# Minibinder design against the plastocyanin-like domain of H.8

The target was the plastocyanin-like domain of outer membrane protein H.8 from Neisseria meningitidis serogroup B.

Target sequence: GNCAATVESNDNMQFNTKDIQVSKACKEFTITLKHTGTQPKASMGHNLVIAKAEDMDGVFKDGVGAADTDYVKPDDARVVAHTKLIGGGEEASLTLDPAKLADGEYKFACTFPGHGALMNGKVTLVD

Starting binder: DEEFFRLWFELAEMVKKRASKSELIKHLEKLKAVAKDEDVAGFAQHFIWFLQIPKESEEMWEDVELTAEALYALAMMKRRRRLARRLGLKPPQ

Backbone model:
């Protein structure tokens, strides 16, 4: 199957999707985040962070003081993978092992403080 | 920095009391104006834009609280870096 996906984000605090489908046939899956806006990283930064649905609130909370590590707590064991924080016109990628998604319900979100309620969706492991 | 942090503590009390969005925005304009670091001012502007989204919920207030904490953490990190440079020390990571 297809082992890559592209997700867009913008200056209106939106991702262009609510679901990322990850094929379990892939040894490695790559998600590329693009920021189609023009605003700087400091004021409208976006990342894409993957964790279990039940863990995401803790990931947000522990990331608020972590500006130097893309608003993700260093070595957060709950985070399967994340991109760097990017500003308008930039892009960044993450890679993950689809097998890491098999033990629960996973979500993706932007952990830039204040973005999480609008910028999230589910990560669906598919055949 | 001292004026910024005094204003931040006032903001924190306003958030705890769930002050109106217009009151919070007025206060954030003050924080933006006295910020010594361009990234801190940019983050304050982000907070203003976030508050202008027409959304009222418990999830919104959780994000407001997190955003206020993030503003503080960013400002403190930048202050520590400026202080380290002024003293001839390597900046903290």
């Amino acid at each position: 199957g297809n082992c890559a996906a592209t997700v867009e984000s913008n200056d209106n605090m939106q991702f262009n999707t609510k679901d990322i489908q990850v094929s379990k046939a892939c040894k490695e899956f790559t998600i590329t985040l693009k920021h189609t806006g023009t605003q700087p990283k400091a004021s409208m930064g976006h990342n894409l962070v993957i964790a279990k649905a039940e863990d995401m609130d803790g990931v947000f909370k522990d990331g608020v003081g972590a500006a130097d590590t893309d608003y993700v707590k260093p070595d957060d064991a709950r985070v399967v993978a994340h991109t760097k924080l990017i500003g308008g016109g930039e892009e960044a990628s993450l890679t993950l092992d689809p097998a890491k998604l098999a033990d629960g319900e996973y979500k993706f979100a932007c952990t830039f403080p204040g973005h999480g309620a609008l910028m999230n969706g589910k990560v669906t492991l598919v055949d | 920095d001292e004026e910024f942090f005094r204003l931040w503590f006032e903001l924190a009390e306003m958030v705890k009391k769930r002050a109106s969005k217009s009151e919070l925005i007025k206060h954030l304009e003050k924080l933006k104006a006295v910020a010594k670091d361009e990234d801190v001012a940019g983050f304050a502007q982000h907070f203003i834009w976030f508050l202008q989204i027409p959304k009222e919920s418990e999830e919104m207030w959780e994000d407001v609280e997190l955003t206020a904490e993030a503003l503080y953490a960013l400002a403190m990190m930048k202050r520590r870096r400026r202080l380290a440079r002024r003293l001839g020390l390597k900046p903290p990571q």

All structures and binding effects here were computed, and experiments might show something different.

## Helix 4 at the target's P113–G114 loop

The first step, T67→Q in the binder's helix 4, was predicted to improve binding. Threonine had hydrogen-bonded to the backbone of target G114, whereas glutamine lay against both P113 and G114, suggesting that covering this loop was worth more than the bond. Binder H46 also switched its hydrogen bond from the target's P113 backbone to H115. The mutation was kept.

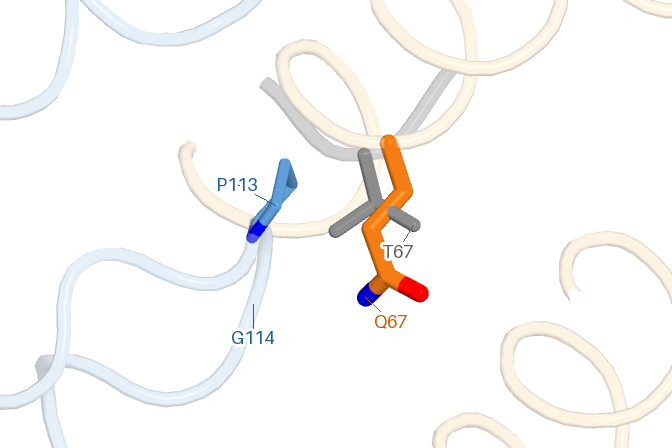
T67→Q beside target P113 and G114, with the old side chain gray, the new one orange and target residues blue. Here and below, any dashes link polar atoms that lie close in one sampled model; some don't hold up in repeat predictions, and the text doesn't count them.

Adding D63→S, a turn earlier in the helix, was predicted to stabilize the complex. Aspartate had simply rested against target G114; serine held that contact and hydrogen-bonded to the glycine's backbone. A small neutral group may sit more comfortably there than a carboxylate, which is costly to strip of water. This became the best design so far.

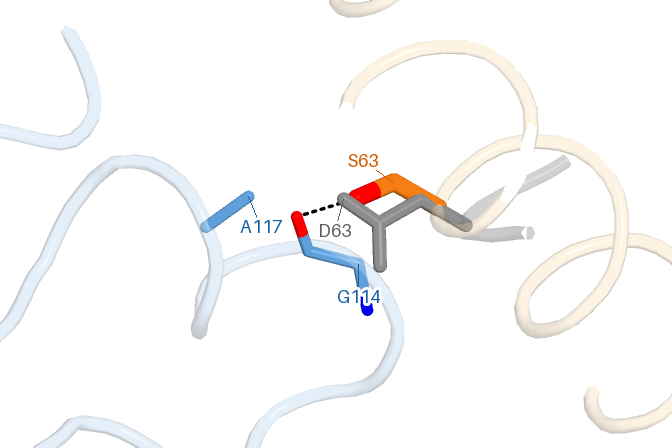
D63→S with target G114 and A117.

## Helices 3 and 4 across the target's loops

In helix 3, H46→M left predicted binding about the same. Histidine had touched target S43, M44, F112 and H115, with a hydrogen bond to H115. Methionine retained only S43 and F112, while binder F50 reached target L118, perhaps offsetting the loss. Histidine stayed.

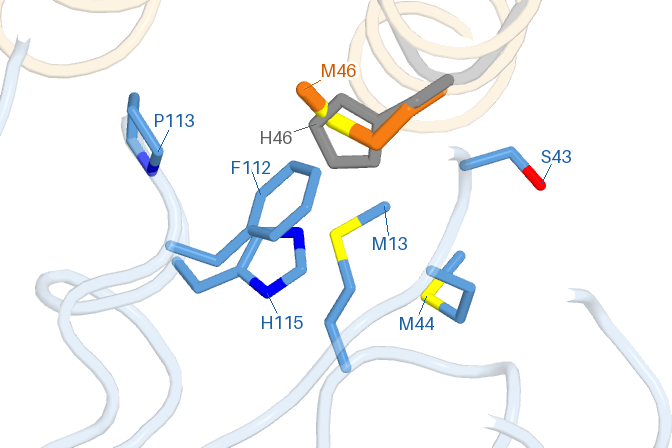
H46→M among target M13, S43, M44, F112, P113 and H115.

With D39→V, the design was expected to be a much weaker binder. Aspartate had leaned on target A42, but valine found no lasting partner and the binder shifted. Binder H46, W49 and I53 came away from target S43, Q39 and M13, respectively. The aspartate, which was retained, may therefore help to seat the whole of helix 3.

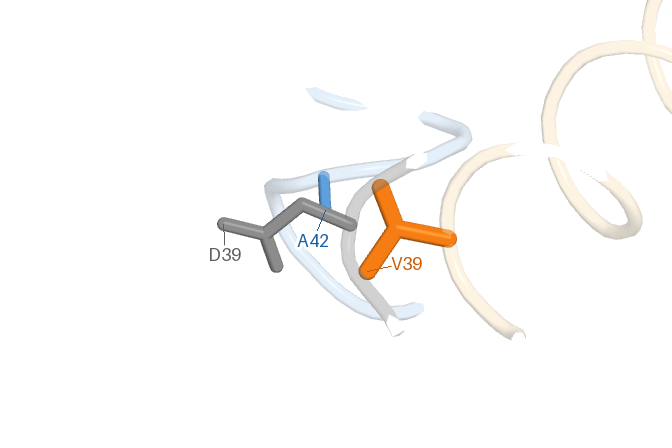
D39→V next to target A42.

Back in helix 4, Q67→I was predicted to bind better than the best design so far. Glutamine by then touched only target G114, and isoleucine spanned both P113 and G114. A proline ring and a glycine offer a surface that plausibly suits an aliphatic side chain. Binder F50 also settled against target G114, and binder H46 left target M44 and H115 to bond with the P113 backbone again. I67 was carried forward with S63.

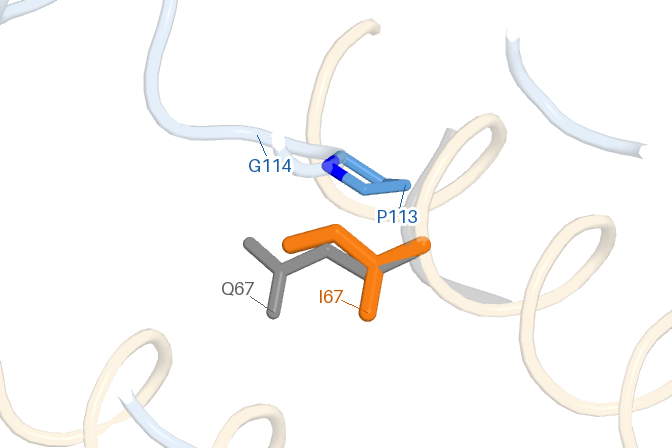
Q67→I with target P113 and G114.

## Helix 4 along target V64 to D68

R81→Y made no appreciable difference to predicted binding. Arginine had formed a salt bridge with target D68, and tyrosine made no persistent contact. The bridge apparently contributed little, as is common for ion pairs exposed to water. The mutation was not kept.

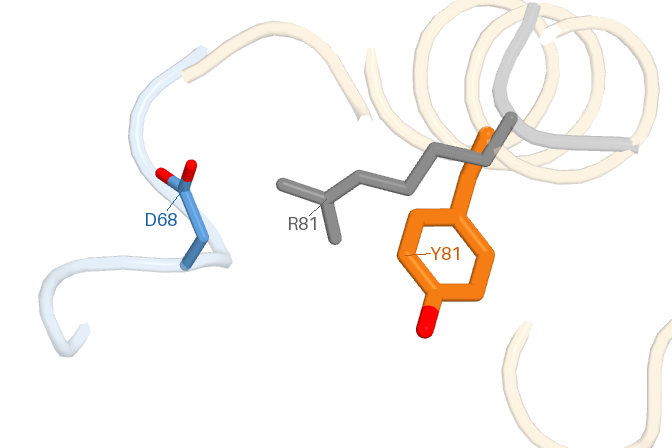
R81→Y near target D68.

The next step, A73→N, was predicted to neither stabilize nor destabilize the complex. Alanine had only grazed target V64 and G65. Asparagine hydrogen-bonded to the V64 backbone and rested on G65, and binder E69 also met V64. The cost of desolvating the amide may have cancelled these gains, and alanine remained.

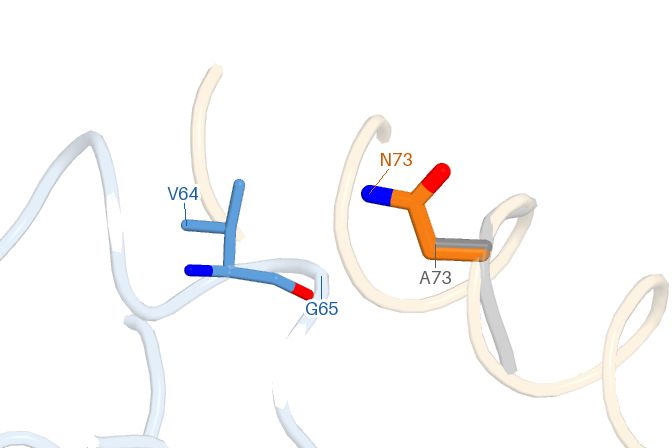
A73→N with target V64 and G65.

## In and around the F112–G114 patch

H46→L was predicted to impair binding severely and was dropped. Leucine still touched target S43 and F112 but could not make histidine's hydrogen bond to the P113 backbone. Binder W49 lost target S43, binder I53 lost target M13, and binder F50 moved from target G114 to M13. Since methionine had been tolerated in an earlier design, leucine's branched shape seemed a likelier cause than the missing bond alone.

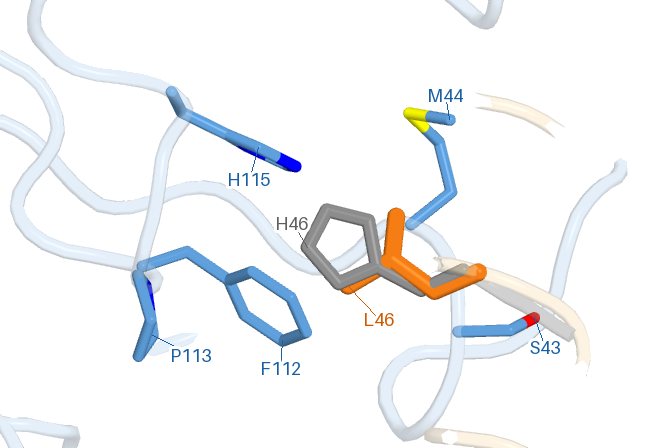
H46→L among target S43, M44, F112, P113 and H115.

The L51→F variant was predicted to bind worse, so leucine stayed. Neither side chain at this helix 3 position made a stable contact with the target, and the only change was that binder F50 gained target M13. The contacts did not explain the result.

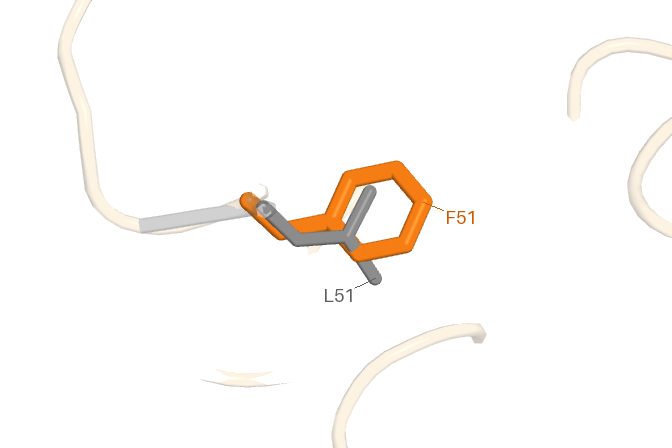
L51→F, with no target residue near enough to be drawn.

A70→V, in helix 4, was predicted to destabilize the complex greatly. Alanine had sat against target P113, and valine touched V64 as well. Elsewhere, binder Q45 gained target S43 while binder E59 lost target A117. The extra bulk probably wedged the helix out of its close fit, and alanine was retained.

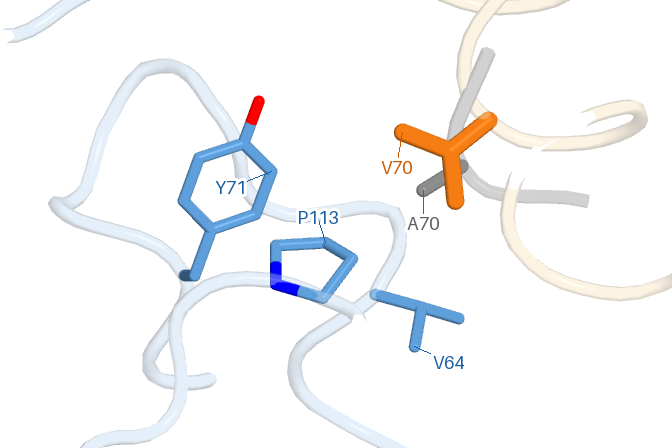
A70→V with target V64, Y71 and P113.

After S63→N, predicted binding was essentially unchanged. In the best design so far, serine no longer showed its earlier hydrogen bond and only brushed target G114 and A117. Asparagine did likewise, although binder E59 lost target A117. This suggested that the earlier gain at position 63 may have owed more to removing the charge than to a particular bond. Serine stayed.

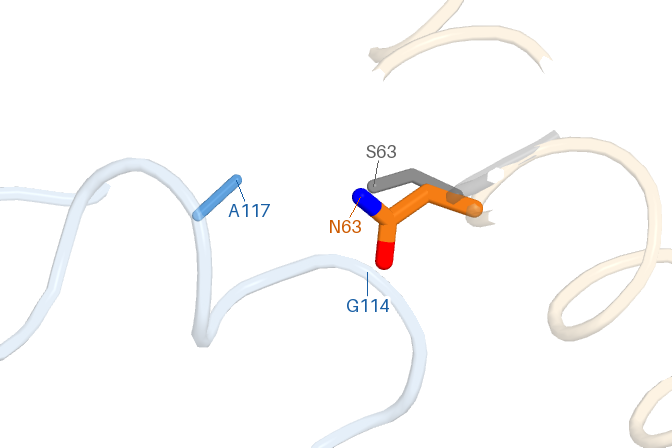
S63→N beside target G114 and A117.

The design with H46→S was expected to bind about as well as the best so far. Serine kept target S43 and F112 without the bond to the P113 backbone, and binder I53 picked up target L118. Neither the ring nor its hydrogen bond thus appeared essential, consistent with leucine's problem being one of shape. The mutation was not adopted.

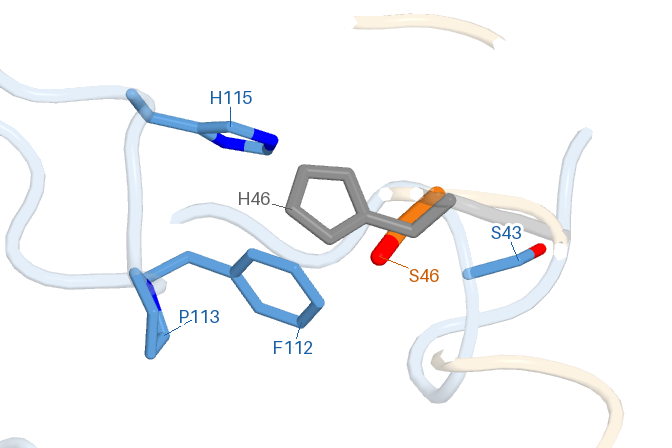
H46→S with target S43, F112, P113 and H115.

## The Q39–M44 loop and the neighbouring P113

W49→L had little effect on predicted binding. Tryptophan had covered target Q39, S43 and M44, whereas leucine merely skimmed these and M13. Binder D39 lost target A42, but binder Q45, H46 and F50 gained target S43, H115 and M13, respectively, which may have compensated. Tryptophan was retained.

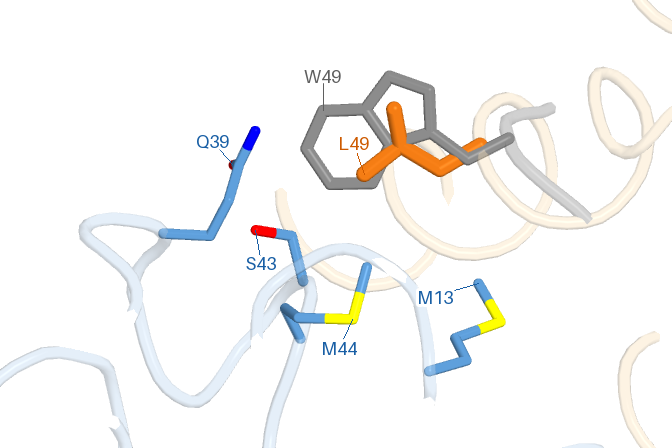
W49→L among target M13, Q39, S43 and M44.

G42→E was predicted to leave the complex about as stable as before. The binder's glycine had scarcely reached target A42 and S43; glutamate lay against both and hydrogen-bonded to S43. Ordering a flexible, charged side chain may have cost as much as it returned, and the mutation was set aside.

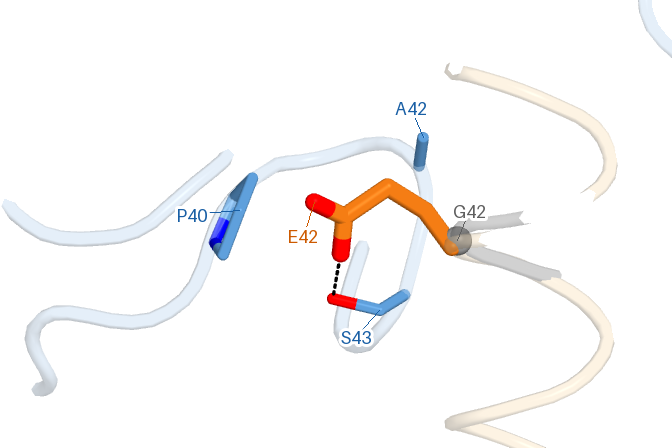
G42→E with target P40, A42 and S43.

With A70→M, the design was predicted to bind far worse. Alanine had fitted against target P113, but the methionine variant could not be placed reliably on the target, so its contacts could not be read. Together with the valine result, this pointed to a site with room for only a small residue. Alanine stayed.

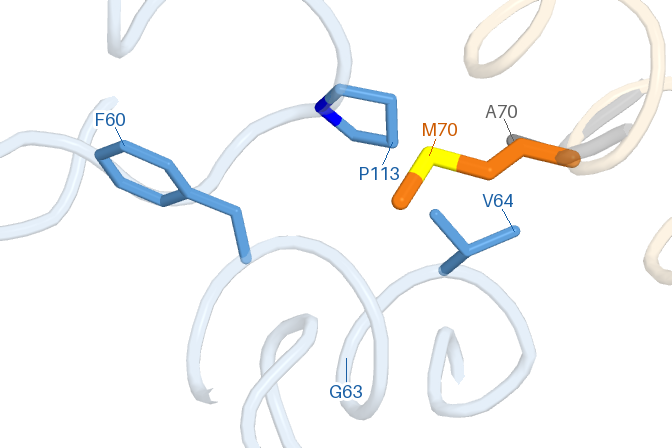
A70→M laid onto the earlier design's pose, with target F60, G63, V64 and P113.

W49→Q was expected to give neither a stronger nor a weaker binder. Glutamine replaced tryptophan's packing against target Q39, S43 and M44 with hydrogen bonds to Q39 and the S43 backbone. Binder F50 gained target M13, and binder D39 lost target A42. Polar bonding and aromatic packing seemed roughly interchangeable here, and the mutation was not kept.

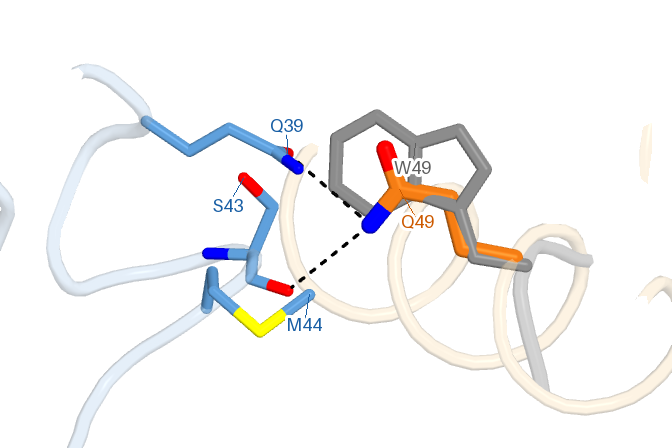
W49→Q beside target Q39, S43 and M44.

## The interface as a whole

The best design overall carried D63→S/T67→I and was predicted to bind far better than the starting binder, with a confidently modelled interface.

Final binder: DEEFFRLWFELAEMVKKRASKSELIKHLEKLKAVAKDEDVAGFAQHFIWFLQIPKESEEMWESVELIAEALYALAMMKRRRRLARRLGLKPPQ

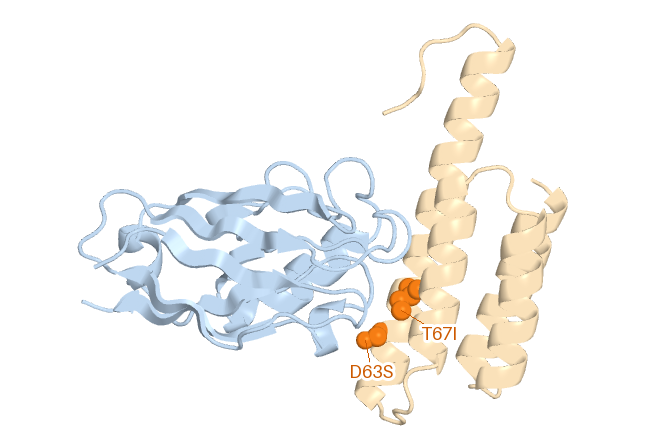
The final complex, with the target pale blue, the binder pale orange and the side chains of D63→S/T67→I as orange spheres.

The predictions favored a close fit of binder helix 4 to the target's P113–G114 loop: isoleucine at 67 to cover it, a small neutral residue such as serine or asparagine at 63, and alanine at 70. In helix 3 they favored keeping D39 against target A42, and accepted histidine, methionine or serine at 46, against target S43 and F112. Binder F43, F50, I53, L66 and M77 supplied further hydrophobic contacts, though none was varied.

Binder positions 42, 49, 73 and 81 tolerated the mutations tried, and added hydrogen bonds at the first three brought no predicted gain. The predictions argued most strongly against extra bulk at 70, valine at 39 and leucine at 46, and less strongly against phenylalanine at 51.